Designing a minibinder against dihydroneopterin aldolase

A protein surface that mixes oily side chains with polar and charged ones poses a double problem. A binder gains by covering the nonpolar groups, but every polar group it buries needs a partner to replace the water it loses. The target here, 7,8-dihydroneopterin aldolase from a Chloroflexota bacterium, presented such a surface to a 71-residue minibinder. All structures and outcomes below were computed, so stronger and weaker refer to predictions and never to measured affinities.

The target sequence was: MNHSSDRIILNEMNFFAYHGVYPDEKKNGQNFIVDLELYTDLSTAGKSDNLKHTIDYSNVYEIIKQIMETSSKNLLESLCEEISKTLLESFKISSVRIKIKKPDIKLSGDEIGYAAIEIFRTKI

The starting binder was: GLAGLTIEEQLQAAYAELRAQRAQGAKDNQIYIVILALLRRLRDKTSDPDQKKFAEKLIKEAEAYMAAQEQ

Co-folded model of the target and the binder:
Amino acid sequence: MNHSSDRIILNEMNFFAYHGVYPDEKKNGQNFIVDLELYTDLSTAGKSDNLKHTIDYSNVYEIIKQIMETSSKNLLESLCEEISKTLLESFKISSVRIKIKKPDIKLSGDEIGYAAIEIFRTKI
Amino acid sequence: GLAGLTIEEQLQAAYAELRAQRAQGAKDNQIYIVILALLRRLRDKTSDPDQKKFAEKLIKEAEAYMAAQEQ
């Protein structure tokens, strides 16, 4: 059977970190919110009820936490690339979708809801 | 967490965690995946050749344990 739309979802992961191009961002930090979808066939684990047949999402969270809290990147695009590459290398997944938001951003001094970058990457 | 730790402190924490998981008889490769992800990032981040060598040694040890469990 083809279960190509099956995915594990981790949404609304909040990290305080020092990413950004501007000196104030690097010095003061801000909140970042990460949403993640890991595409992998879930049917085997669903039938067996065996953790060894799926990805333990606490381990996924820990890797994202490491990258978000121990890196300093200029661009959200760079964060998305590092996280997606690491997850694709570390777990048996076919694809990853990742979005990173800056929920406290101001543009021209005005508050907006958020700015975000979202990418989709497939293991080749 | 690892925030605020030096690279040496993070390497020692990764080493201690690897030893703890082995001592507990952990059989799930996913636990070693987290340790490996950290070690590879530290190896690439440090400019200290001794720290690179230590990280590489730990990476090889973790990979060997994961490979042995697959048999």

This starting design, the first lead, had no reliably modelled position on the target. Each variant was built from the current lead and compared with it. Swaps always refer to binder residues.

The first variant combined Gln10Tyr in helix 1 with Ile31Asn and Val34Tyr in helix 2, and predicted binding was weaker. Neither design docked convincingly, so no contact could explain the effect of adding these rings and an amide.

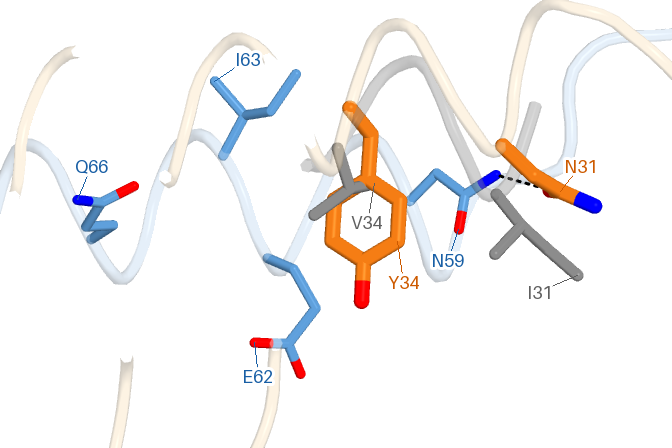
Val34Tyr and Ile31Asn are shown with target Asn59, Glu62, Ile63 and Gln66, with old side chains gray, new ones orange and target residues blue. Dashes in these pictures mark polar contacts in a single prediction; only those that persist from model to model count as bonds in the text.

Next came Leu2Lys in the N-terminal loop, with Gln30Asn, Ala37Glu and Arg41Phe in helix 2. Predicted binding fell. The swaps rearranged the binder's charges, but its placement remained uncertain.

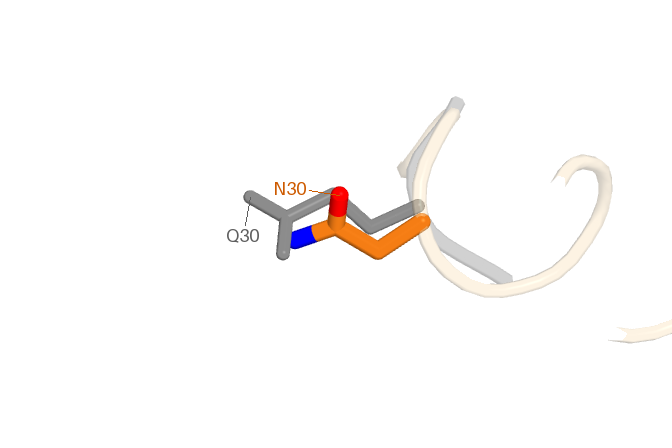
Gln30Asn is shown with the old binder laid onto the new pose and no target residue close enough to draw.

Ala3Leu in the loop, Gln10Met and Ala37Asp also gave weaker predicted binding. Position 37 again received an acid, though without a trustworthy complex it could not be singled out.

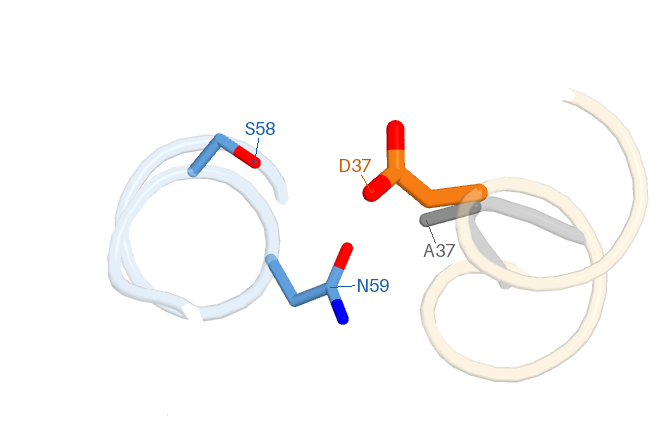
Ala37Asp is shown near target Ser58 and Asn59, with the old binder laid onto the new pose.

With Leu2Phe, Gln10Trp, Gln30Ser and Arg41Met, predicted binding was weaker than for the start. The extra hydrophobic surface did not settle the binder anywhere.

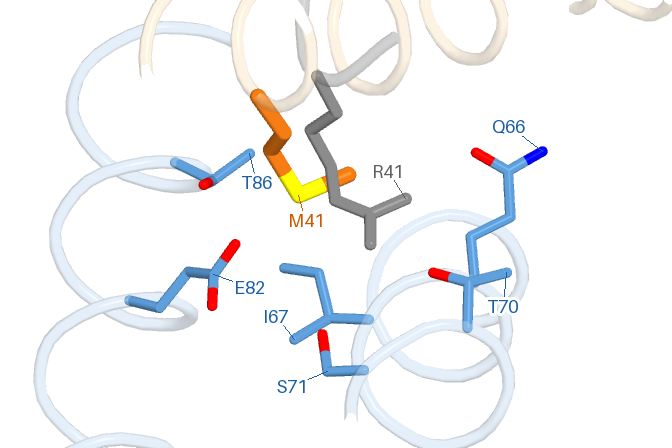
Arg41Met is shown with target Gln66, Ile67, Thr70, Ser71, Glu82 and Thr86.

Gln30Ile, Ile33Leu, Arg41Lys and Lys45Arg, all in helix 2, weakened predicted binding. Charge was preserved, but there was still no dependable interface to interpret.

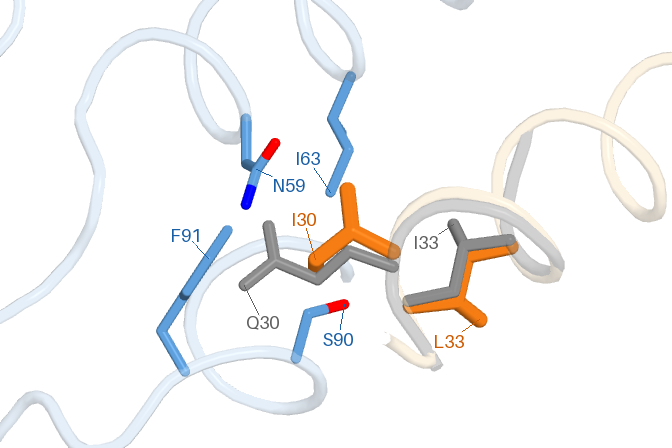
Gln30Ile and Ile33Leu are shown with target Asn59, Ile63, Ser90 and Phe91, with the old binder laid onto the new pose.

Glu17Arg in helix 1 and Ala37Val in helix 2 made predicted binding stronger, and this variant became the current lead. The binder now had a defined position. Arg17 formed a salt bridge with target Glu62, which the old glutamate would be expected to repel. Val37 rested against target Ile63 and Thr86, plausibly filling space that alanine left empty. Either swap, or both, could have been responsible.

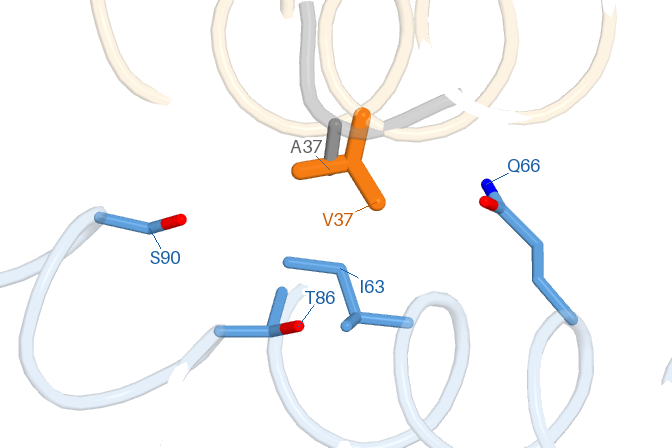
Ala37Val is shown with target Ile63, Gln66, Thr86 and Ser90.

Gly1Ser at the N-terminus, Gln10Leu and Leu38Phe in helix 2 strengthened predicted binding and were kept. Gln10 had only grazed target Thr70, whereas Leu10 lay against it, a reasonable match for threonine's methyl group. Phe38 preserved leucine's contact and backbone hydrogen bond with target Gln66. Ser1 brushed target Lys65 as well as Glu69, which glycine had already skimmed. Elsewhere, the backbone of binder Leu2 gained a hydrogen bond to target Glu69, while binder Gln30 slipped off target Phe91.

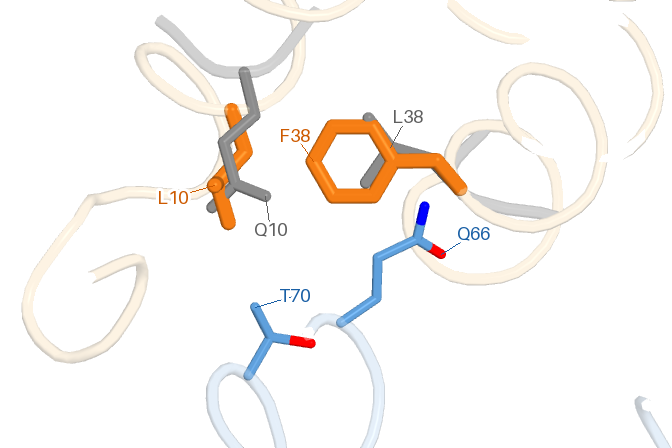
Leu38Phe and Gln10Leu are shown with target Gln66 and Thr70.

For Leu2Val, Leu10Lys and Lys45Arg, predicted binding was weaker. Leu2 had covered target Gln66 and Thr70 and bonded to Glu69, but the shorter valine made no lasting contact. Lys10 only skimmed target Thr70, and Arg45 lost the hydrogen bond that lysine had made to that residue's backbone. All three swaps loosened the hold on the same threonine, which probably explained the decline.

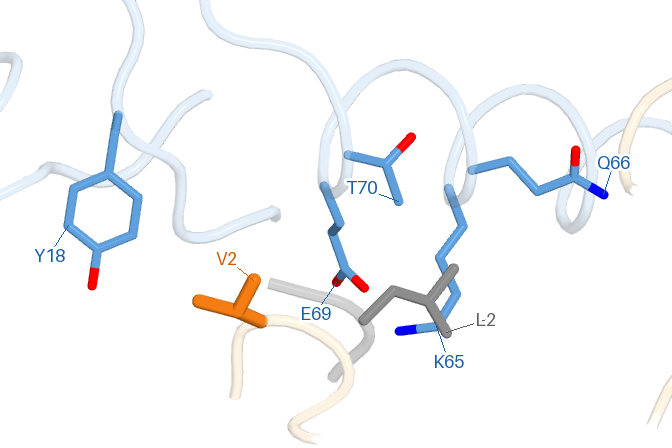
Leu2Val is shown with target Tyr18, Lys65, Gln66, Glu69 and Thr70.

Leu2Lys, Leu10Ala and Arg17Ile made predicted binding far weaker, and the binder no longer docked reliably. This variant removed both leucines that had covered target Thr70, along with the salt bridge to target Glu62. The cost of each loss could not be separated.

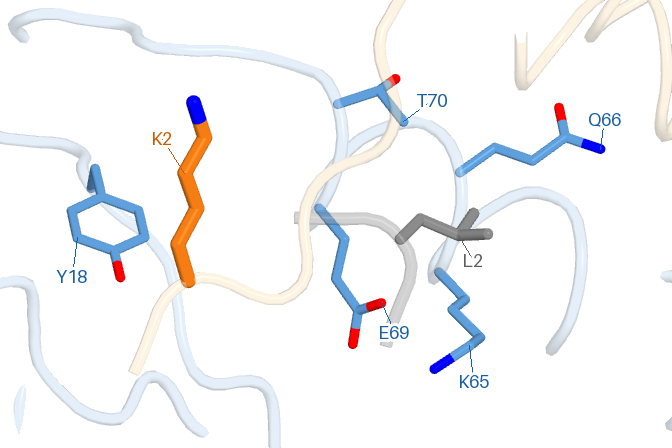
Leu2Lys is shown with target Tyr18, Lys65, Gln66, Glu69 and Thr70, with the variant laid onto the earlier pose.

Predicted binding grew stronger with Ala3Val, Ile31Val and Lys60Gly in helix 3, giving a new lead. Ala3 had made a backbone-to-backbone hydrogen bond with target Glu69. Val3 instead nestled against target Tyr18 and Glu69, where its branched side chain could cover aromatic and aliphatic carbon. Position 31 stayed in marginal contact with target Asn59, and position 60 remained off the interface. Val3 was thus the likeliest contributor, though it was not tested alone.

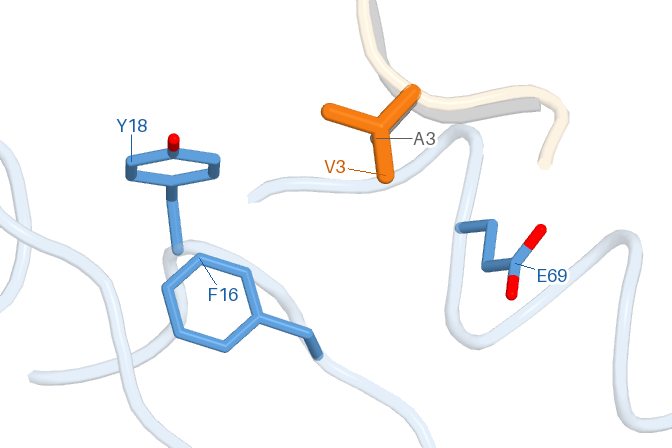
Ala3Val is shown with target Phe16, Tyr18 and Glu69.

Tyr15Glu in helix 1 and Gln69Asn in helix 3 yielded stronger predicted binding and were carried forward. Neither position held a contact with the target before or after. Binder Gln30, however, gained a hydrogen bond to target Asn59, while binder Val34 left target Glu62. A small shift in how helix 2 sat may have produced the benefit.

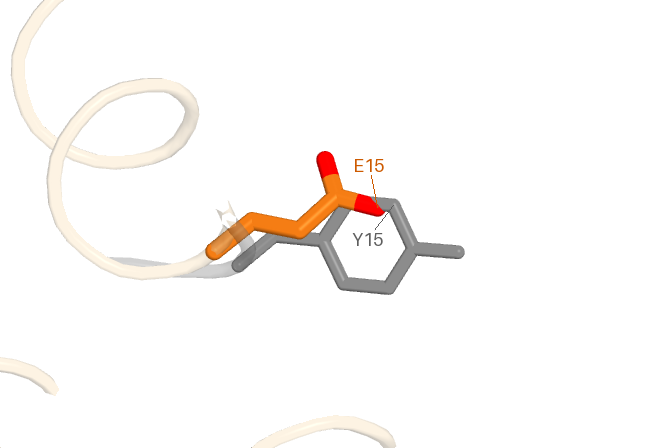
Tyr15Glu is shown with no target residue close enough to draw.

A variant carrying Leu5Met in the loop, Ala13Leu in helix 1, and Tyr65Gln and Ala68Glu in helix 3 had stronger predicted binding and took the lead. None of these positions engaged the target, and the salt bridge from binder Arg17 to target Glu62 disappeared. The contacts did not explain the gain, but they suggested that this bridge was dispensable by then.

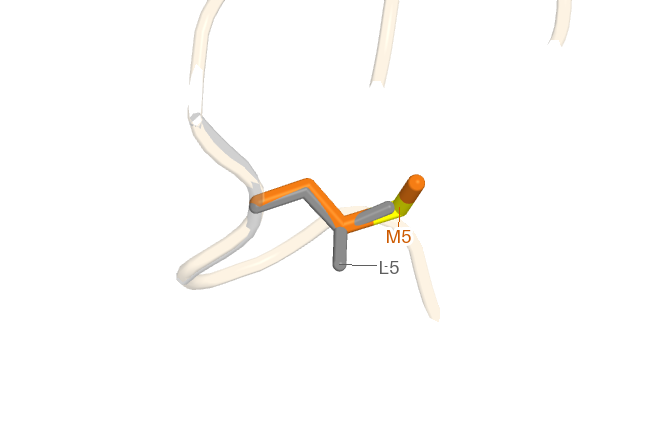
Leu5Met is shown with no target residue close enough to draw.

After Ser1His, Gln30Asn and Val37Tyr, predicted binding was far weaker, with no credible placement left. Ser1 had been peripheral. Gln30, by contrast, had hydrogen-bonded to target Asn59 and the backbone of target Thr54 and Asp56, and was again lying against Phe91. Asparagine, one methylene shorter, may have lacked the reach for this. Tyrosine may also have been too large for valine's place against target Ile63 and Thr86.

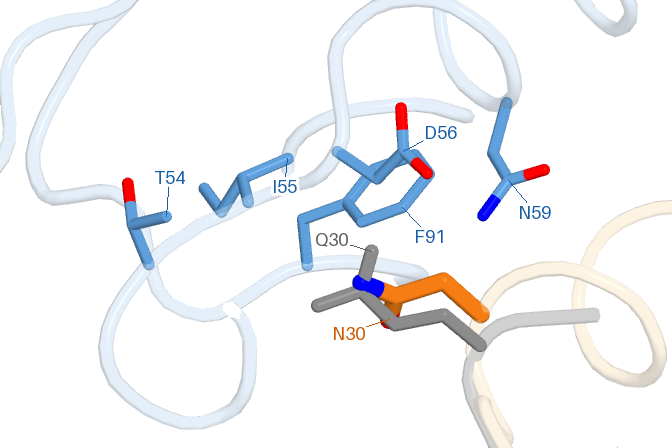
Gln30Asn is shown with target Thr54, Ile55, Asp56, Asn59 and Phe91.

Leu2Phe, Leu10Phe, Gln30Asn and Arg41Gln likewise gave much weaker predicted binding and an unresolved complex. Rigid rings replaced the leucines at target Thr70, and the amide at position 30 was shortened again. Arg41 had hydrogen-bonded to target Thr70, Ser71 and the backbone of Gln66, lain along Ile67, and formed a salt bridge with Glu82. Glutamine, shorter and neutral, was unlikely to replace that network.

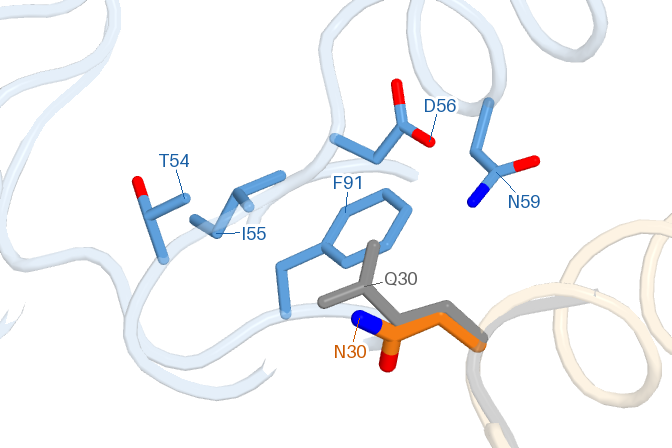
Gln30Asn is shown with target Thr54, Ile55, Asp56, Asn59 and Phe91, with the variant laid onto the earlier pose.

Phe38Gln with Arg41Tyr left predicted binding weaker. Gln38 still leaned on target Gln66, as phenylalanine had. Tyr41 touched target Thr70 and hydrogen-bonded to its backbone, but gave up arginine's other partners, including Glu82. Those losses pointed to position 41 as the more probable cause.

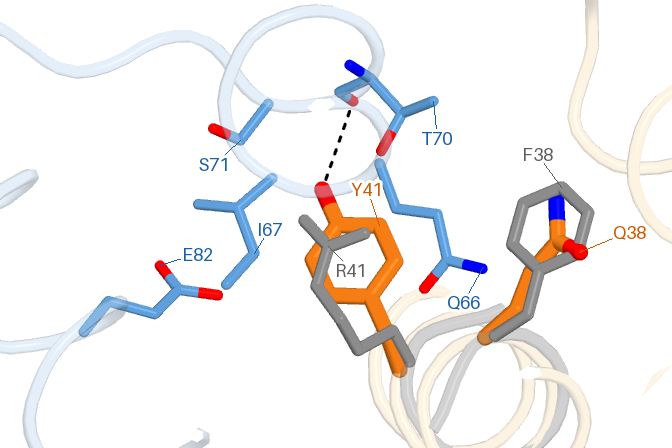
Arg41Tyr and Phe38Gln are shown with target Gln66, Ile67, Thr70, Ser71 and Glu82.

Gln30Asp, Ile33Leu and Arg41Ser produced weaker predicted binding. Leu33 retained isoleucine's contact with target Ser90. Asp30 merely brushed target Asn59 and Phe91, consistent with a shorter side chain that could not donate hydrogen bonds, and Ser41 lost its hold on the target altogether. Between them, binder Val34 lost its backbone hydrogen bond to target Gln66, and binder Val37 came away from target Ile63. Removing both polar anchors appeared to loosen the helix.

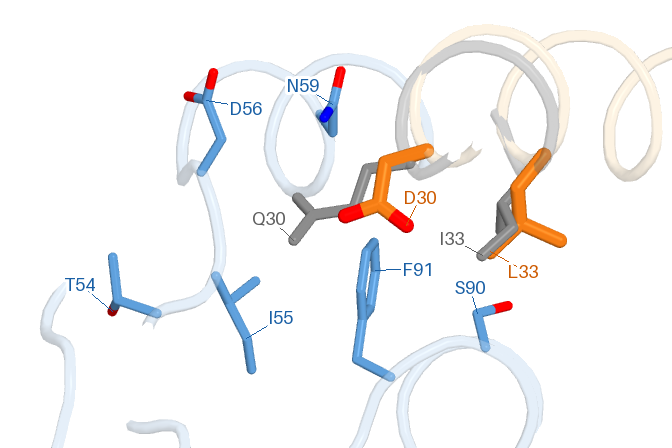
Gln30Asp and Ile33Leu are shown with target Thr54, Ile55, Asp56, Asn59, Ser90 and Phe91.

The best design overall was therefore the lead that had gained Leu5Met, Ala13Leu, Tyr65Gln and Ala68Glu on top of the earlier retained swaps. Its predicted binding was far stronger than that of the start, and its interface was modelled with confidence.

Its sequence was: SLVGMTIEELLQLAEARLRAQRAQGAKDNQVYIVILVFLRRLRDKTSDPDQKKFAEKLIGEAEAQMAENEQ

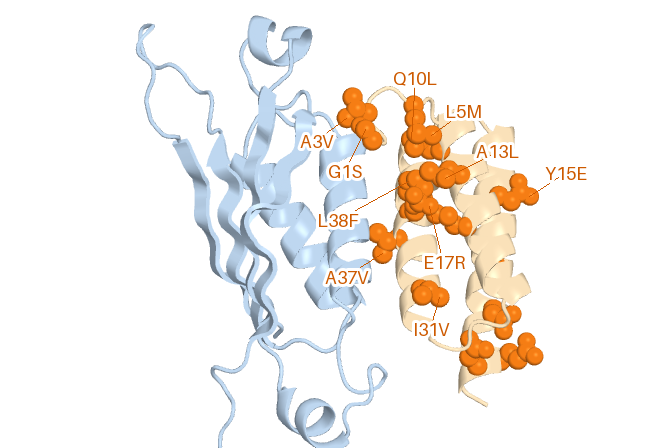
The final complex is shown with the target pale blue, the binder pale orange and side chains that differ from the start as orange spheres.

For this target, the predictions favored a binder helix with a nonpolar middle held between long polar side chains. Binder Gln30 supplied an amide that reached target Asn59 and the backbone of Thr54 and Asp56. Binder Arg41 supplied a guanidinium for target Glu82 and its polar neighbors, with Lys45 bonding to the backbone of target Thr70. Between these anchors, binder Ile33 met target Ser90, Val34 and Val37 covered target Ile63, and Phe38 lay on target Gln66. Outside that helix, medium aliphatic side chains were favored: binder Leu2 and Leu10 at target Thr70, and Val3 at target Tyr18 and Glu69.

The predictions disfavored variants that replaced Gln30 or Arg41, put an acid or a large ring at position 37, or put charged, small or aromatic residues at positions 2 and 10. Because swaps always came in groups, these preferences were inferred from recurring patterns rather than established one residue at a time.